The site on this YdcF family protein from Macrococcus poses a mixed chemical problem. Its helices and loops set aromatic rings and exposed backbone beside charged side chains, so a binder has to cover nonpolar surface without stranding polar groups. The binder here is a 125-residue nanobody.

Target sequence: MRNNYLSEFIFIEHIPEPADIILIPGSTEIALAKKALELYRKRYADCILISGGYNKKLAYKQTEAGFLAEYLYENGISPSAIYLDHFAQNTQQNAEFSKNICNKNNLGIKKVIIICKNYHAKRVILSYQKYFCNDCKFIIIPVVDSRNISKSTWESTDKGKALVYSEIEKIKKYFNQYPNC

Starting nanobody: QVQLVESGGGSVQAGGSLRLSCAASGQKYRFRYMGWFRQAPGKEREGVAALNTESGTTYYADSVKGRFTVSLDNAKNTVYLQMNSLKPEDTALYYCAAFYHNTDEPLLPMFYSYWGQGTQVTVSA

Computed backbone of the complex, before any changes:
Amino acid sequence: MRNNYLSEFIFIEHIPEPADIILIPGSTEIALAKKALELYRKRYADCILISGGYNKKLAYKQTEAGFLAEYLYENGISPSAIYLDHFAQNTQQNAEFSKNICNKNNLGIKKVIIICKNYHAKRVILSYQKYFCNDCKFIIIPVVDSRNISKSTWESTDKGKALVYSEIEKIKKYFNQYPNC
Amino acid sequence: QVQLVESGGGSVQAGGSLRLSCAASGQKYRFRYMGWFRQAPGKEREGVAALNTESGTTYYADSVKGRFTVSLDNAKNTVYLQMNSLKPEDTALYYCAAFYHNTDEPLLPMFYSYWGQGTQVTVSA
Repeated sequence: MRNNYLSEFIFIEHIPEPADIILIPGSTEIALAKKALELYRKRYADCILISGGYNKKLAYKQTEAGFLAEYLYENGISPSAIYLDHFAQNTQQNAEFSKNICNKNNLGIKKVIIICKNYHAKRVILSYQKYFCNDCKFIIIPVVDSRNISKSTWESTDKGKALVYSEIEKIKKYFNQYPNC
Repeated sequence: QVQLVESGGGSVQAGGSLRLSCAASGQKYRFRYMGWFRQAPGKEREGVAALNTESGTTYYADSVKGRFTVSLDNAKNTVYLQMNSLKPEDTALYYCAAFYHNTDEPLLPMFYSYWGQGTQVTVSA
């Protein structure tokens, strides 16, 4: 049985449009940086903020933010266009610490692009709405990560089901929100 | 492609001196910080010394203050570590590292994007 309401609840995607900044809740997924490079080169934003702290899968105590930023530097994006949060350990902290960096740098933020893993999209929006103001417009640009889970395929594998149900449970726990039946 | 190449490691007796060099190449932008880290077997990598390339400000771990001096030759894109009065506890693999952004904590490895392969320093009693 297809769970179309779960798919629509979790897998949010928008059409790119020019914005004040690209925000990336970090992980080790390089597809996040590749999408950011694409949108930056197409002039969708003039700066990028990457948030993500220590990750044991990365060498030399490197942070997720540093790891993704390295890809951007090597592809010609100036460090002056990039802001980094090296401390966040979860999605709530990604949002909070990104907002703090925007404030510290006097970035007037009204429209944001958020690049995130596709199955993470709903929780990312809810987390960022908590810390960015209500009049901010969020443009969600998802990527498919190395697990190859998508809106159309997640129900066909145990891995996809586990990830989506885990996201639903976190959204219920942290935000008291439920998919419509 | 950024490369950091260390040289100058070796074996010395306690009280001796060594000078490490790290030549940087391939960077598209000026690094904000360049620094030296070390890792002894079974220990975590720790900051030894760092330099802000713009201000010239230097930073040292307490364990090396007064004995080690970090410096930069901008014309050669080379950072140096002069190590004097070496002790057996200075024995480690020494890494050069660099990154582009400001920090209040330039001796923390988590901020550094680029790393060399390391050069061994061995200090015998």

Structures and binding outcomes alike are computed from a model of the interface, not measured. Numbering runs sequentially along each chain, without an antibody scheme. All swaps are in the nanobody, and each round is compared with the reference, the best design up to that point.

## Round 1: Y100R

The predicted effect of Y100R on binding, judged against the reference, is a large reduction. In CDR3, Y100 rests against target Y73 and P79, whereas the arginine variant has no reliable pose. A flexible, charged chain is probably a poor partner for these two rings.

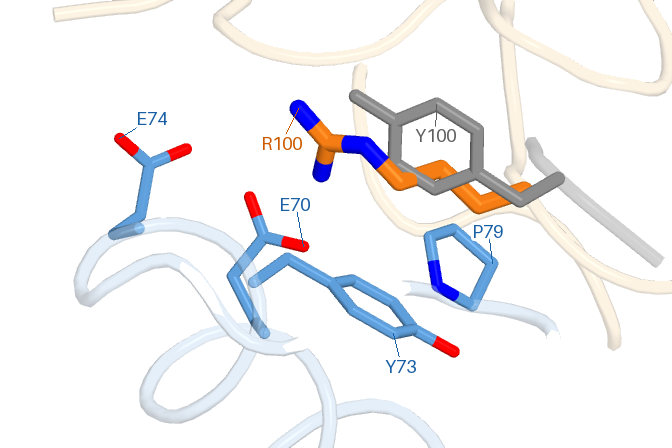
Y100R near target E70, Y73, E74 and P79, with the old side chain gray, the new one orange and target residues blue. Throughout, dashed lines are the polar contacts of just the one model drawn; the text goes by what most predictions agree on, which may be fewer bonds.

## Round 2: Y100L, P109M, F111D

Together, Y100L, P109M and F111D are a major predicted setback. These CDR3 swaps remove the ring against target Y73 and P79, replace a proline that grazes target Y60 and K61, and put a charge where F111 meets target H86 and F87. The model cannot place the variant confidently. Losing two aromatic contacts is a plausible cause, but no swap is isolated.

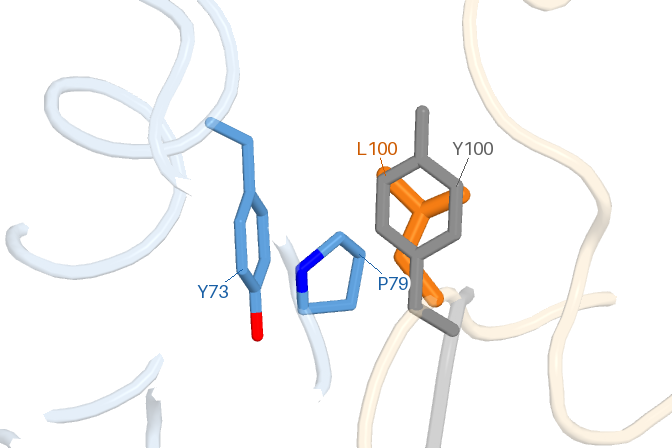
Y100L beside target Y73 and P79.

## Round 3: H101F, S113Y

H101F with S113Y makes predicted binding weaker. CDR3 residue H101 lies against target Y73 and P79 and hydrogen-bonds to Y73, which phenylalanine cannot do. S113, also in CDR3, only brushes target Q62, G66, E70 and Y73, and tyrosine adds considerable bulk there. With no dependable pose, either swap could be responsible.

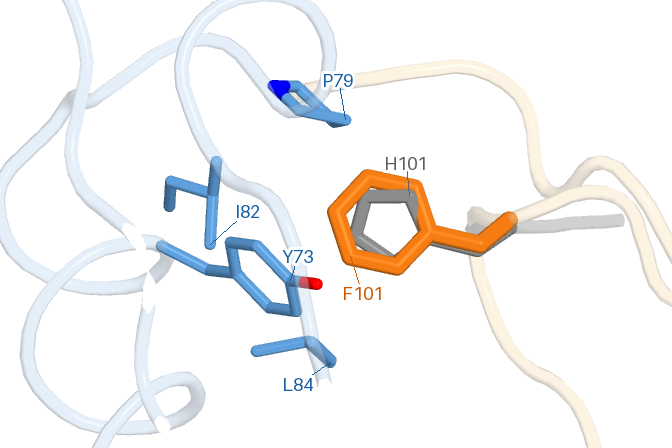
H101F with target Y73, P79, I82 and L84.

## Round 4: K28R, E105Y

The binder with K28R and E105Y is predicted to outbind the reference, and replaces it. In CDR1, K28 hydrogen-bonds to the backbone of target E74, while R28 lies against target G76. CDR3 position 105 goes from no stable contact to a faint touch on target F87. These modest changes do not show which swap matters.

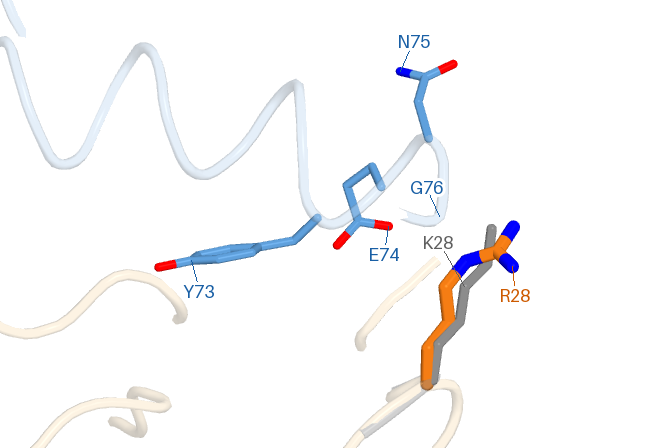
K28R near target Y73, E74, N75 and G76.

## Round 5: S113V

The computed effect of S113V on binding is positive, and the swap is carried forward. Serine hardly reaches target E70 and Y73, but valine sits against both. Its branched, nonpolar side chain probably fills a small gap along the target helix.

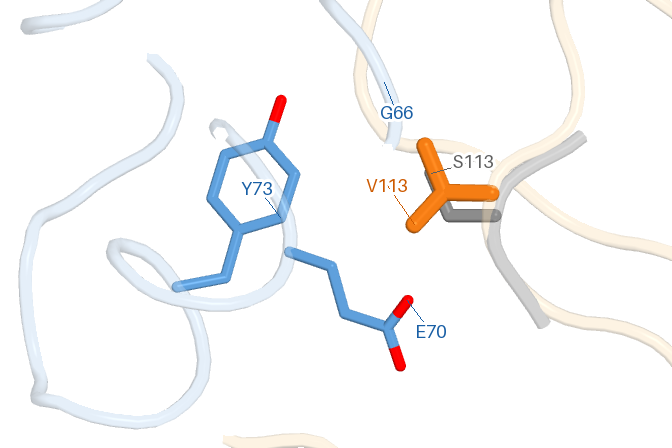
S113V facing target G66, E70 and Y73.

## Round 6: V113Y

Judged against the reference, V113Y brings a large reduction in predicted binding. Tyrosine gives up valine's contact with target E70, keeps Y73 and reaches G66, L84 and H86. The binder's H101 also gains packing on target Y73 and hydrogen bonds to the backbone of P79 and I82. The added contacts do not explain the loss, though the ring may be too large for this space.

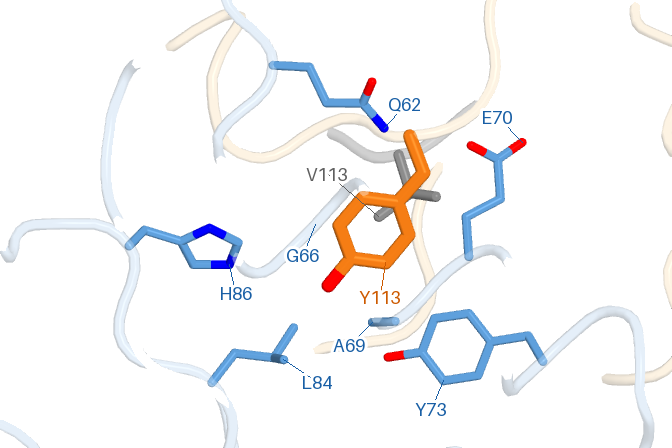
V113Y among target Q62, G66, A69, E70, Y73, L84 and H86.

## Round 7: M110I

M110I amounts to a predicted improvement and joins the reference. Both side chains at this CDR3 position lie against target T63, H86 and F87, and the backbone hydrogen bond to H86 persists. Isoleucine additionally reaches target Y54, suggesting that its stiffer, branched shape fits this largely aromatic patch better.

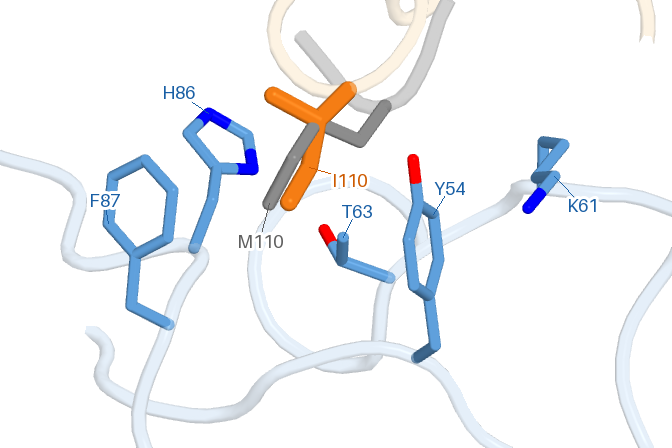
M110I with target Y54, K61, T63, H86 and F87.

## Round 8: Y29V, Y100E, F111I

Y29V, Y100E and F111I together make predicted binding much weaker, and no reliable pose emerges. In CDR1, Y29 covers target I77, S78 and P79 and hydrogen-bonds to the backbone of G76 and S78. That ring disappears along with those facing target Y73 and P79 (Y100) and target H86 and F87 (F111). The three losses cannot be weighed separately.

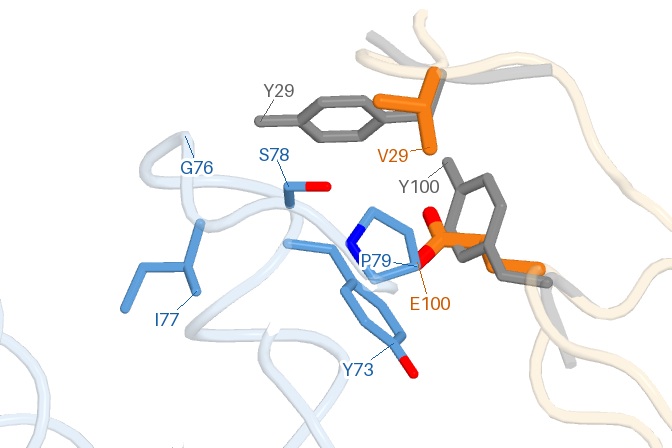
Y29V and Y100E, laid onto the earlier design's pose, near target Y73, G76, I77, S78 and P79.

## Round 9: Y114N

The binder with Y114N is predicted to fall far short of the reference. In CDR3, Y114 lies across target E70 and Y73 and hydrogen-bonds to E74, whereas asparagine makes only a hydrogen bond to E70. The backbone of binder Q1 and V2 now bonds to target E74, and binder Y29 meets target G76, but these gains apparently cannot replace the ring's coverage of the helix.

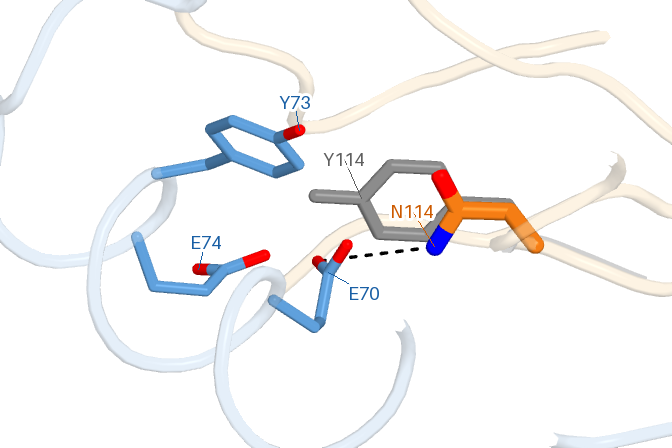
Y114N beside target E70, Y73 and E74.

## Round 10: V113A

The modelled effect of V113A on binding is strongly negative. Valine presses on target E70, while alanine only skims Q62 and E70. Binder W115 gains a hydrogen bond to the backbone of target K61, but binder E44 loses its salt bridge to K61, and binder I110 loses its packing on target H86 and F87. An underfilled position 113 may let the neighbouring interface shift.

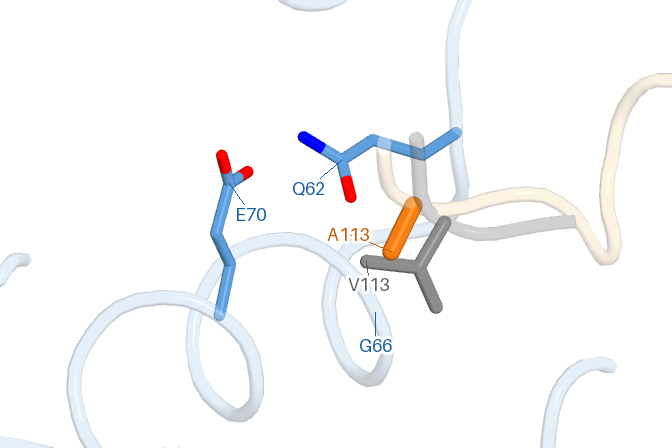
V113A near target Q62, G66 and E70.

## Round 11: Y29L

Relative to the reference, Y29L causes a large reduction in expected binding. Tyrosine spans the target segment from G76 to P79 through packing and backbone hydrogen bonds, whereas the leucine variant cannot be placed with confidence. Hydrophobicity alone seems insufficient here.

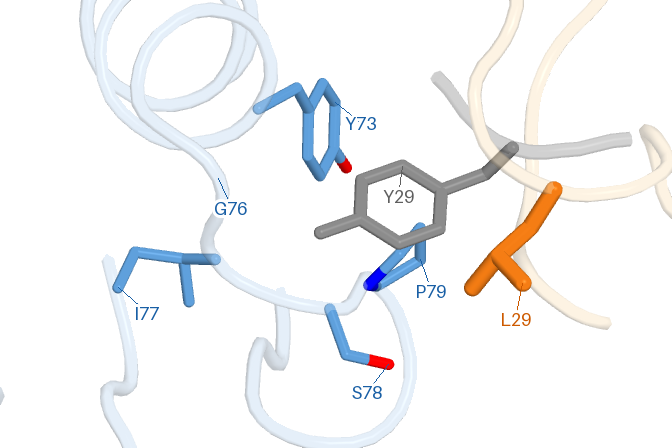
Y29L with target Y73, G76, I77, S78 and P79.

## Round 12: R28K

R28K is a neutral change in the prediction, so R28 stays. Both residues hydrogen-bond to the backbone of target E74 in this comparison, with arginine resting on G76 and lysine on E74. Either long, basic side chain appears to serve. This hints that E105Y contributes to the gain in round 4, although the background has since changed.

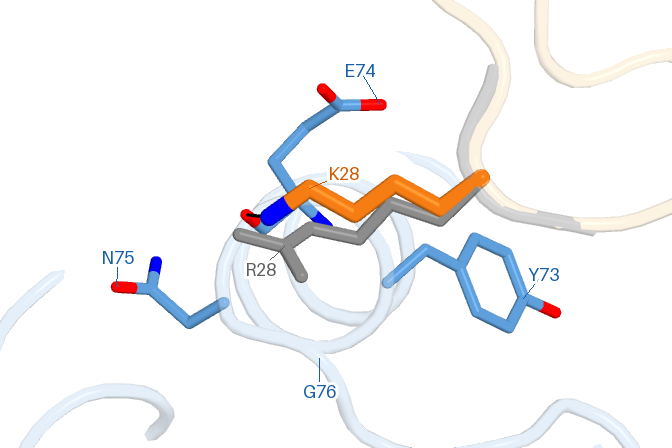
R28K near target Y73, E74, N75 and G76.

## Round 13: Y29K

Y29K makes computed binding much weaker. Lysine retains contact with target P79 but loses the packing on I77 and S78 and the hydrogen bonds to the G76 and S78 backbone. Like leucine, it lacks a broad, flat face, which may be what this segment requires.

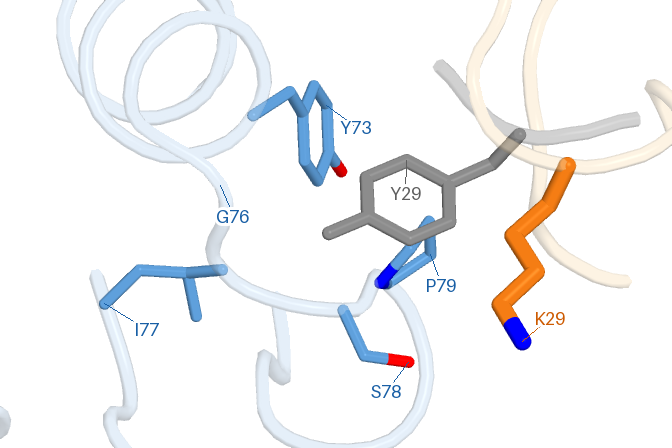
Y29K beside target Y73, G76, I77, S78 and P79.

## Round 14: Y29F, M34Y, D104E

The binder with Y29F, M34Y and D104E is expected to outbind the reference, and all three swaps are kept. F29 gives up tyrosine's hydrogen bonds but adds packing on target Y73 and G76 to that on I77, S78 and P79. Positions 34 (CDR1) and 104 (CDR3) make no lasting target contact before or after. The hydroxyl at position 29 thus appears dispensable, but the gain cannot be assigned to one swap.

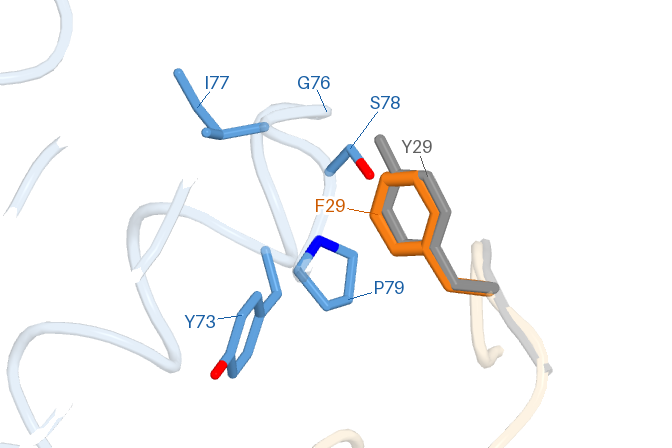
Y29F against target Y73, G76, I77, S78 and P79.

## Round 15: Y100F

The predicted effect of Y100F on binding is neutral, and the reference keeps Y100. Phenylalanine meets target Y73 and P79 as tyrosine does, suggesting that the ring does the work and the hydroxyl adds little.

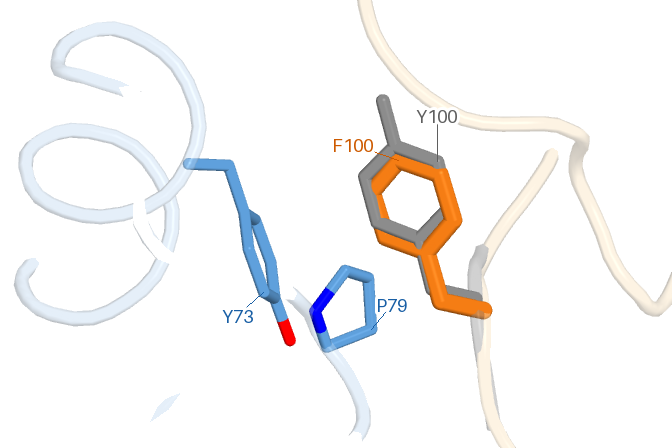
Y100F beside target Y73 and P79.

## Round 16: Y100P

Against the reference, the computed effect of Y100P is a large reduction in binding. Proline still touches target Y73 and P79, and binder V113 gains contact with Y73, but binder H101 loses target L84. Proline offers no aromatic face and constrains the backbone, either of which could unsettle CDR3.

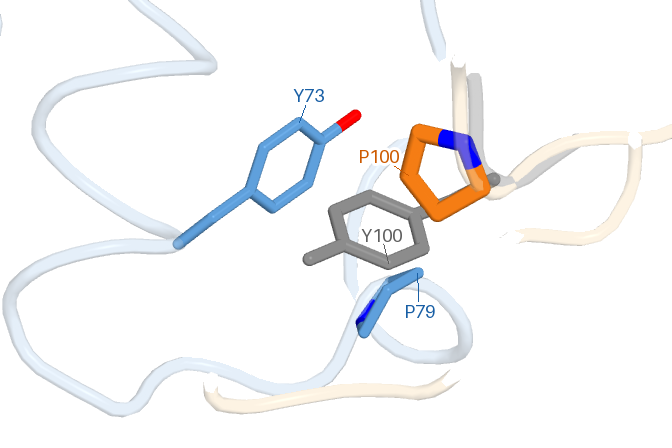
Y100P with target Y73 and P79.

## Round 17: I110F, V113S

I110F with V113S is a major predicted setback. F110 keeps target T63, H86 and F87 but loses Y54 and the backbone hydrogen bond to H86. V113 rests on target G66 in this reference, whereas serine merely grazes Q62, E70 and Y73. Binder H101 gains packing on target I82, and binder Q39 loses target Y60. Both swaps remove branched residues favored earlier, and their shares in the loss are unresolved.

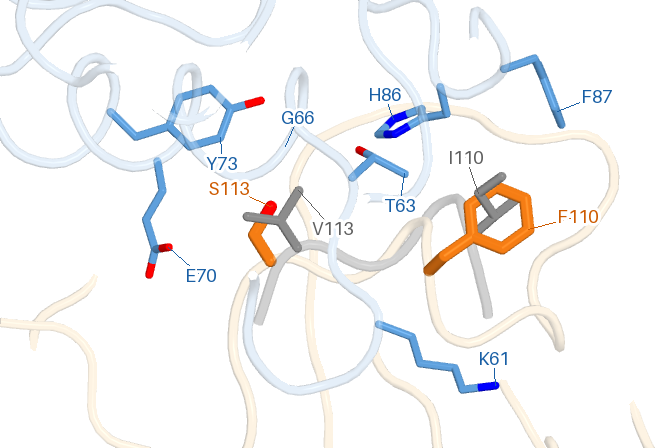
I110F and V113S among target K61, T63, G66, E70, Y73, H86 and F87.

## The resulting design

The best design overall comes from round 14 and carries K28R, Y29F, M34Y, D104E, E105Y, M110I and S113V. It is predicted to bind far better than the starting nanobody, with a confidently modelled interface.

Final nanobody: QVQLVESGGGSVQAGGSLRLSCAASGQRFRFRYYGWFRQAPGKEREGVAALNTESGTTYYADSVKGRFTVSLDNAKNTVYLQMNSLKPEDTALYYCAAFYHNTEYPLLPIFYVYWGQGTQVTVSA

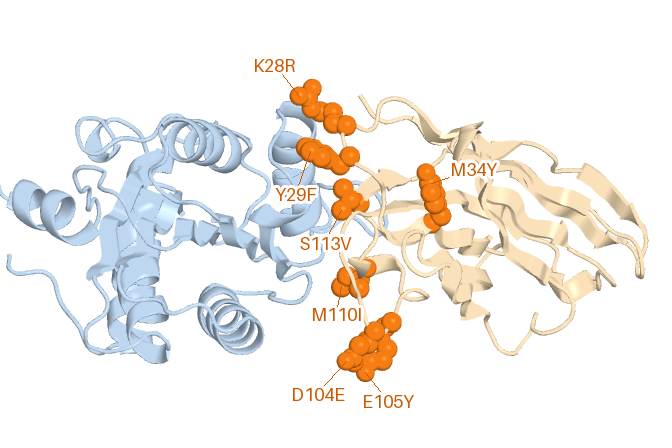
The final complex, with the target pale blue, the binder pale orange and side chains that differ from the start as orange spheres.

## What the target favors

The predictions favor aromatic rings around target Y73 and P79: phenylalanine or tyrosine at binder positions 29 and 100, and tyrosine at 114, which also hydrogen-bonds to target E74. Binder H101 adds hydrogen bonds to target Y73 and the backbone of P79 and I82, although it is never swapped alone. Position 28 accepts arginine or lysine.

Branched aliphatic residues are favored at two positions: isoleucine at 110, against target Y54, T63, H86 and F87, and valine at 113, beside the helix bearing target G66 and E70. Binder F111 also covers target H86 and F87, while framework residues Q39, E44 and R45 engage target Y60 and E44 pairs with target K61, though none is tested individually.

The predictions argue against non-aromatic replacements at 29, 100 and 114, and against either a very small side chain or a bulky ring at 113. At this site, a good fit appears to matter more than additional contacts.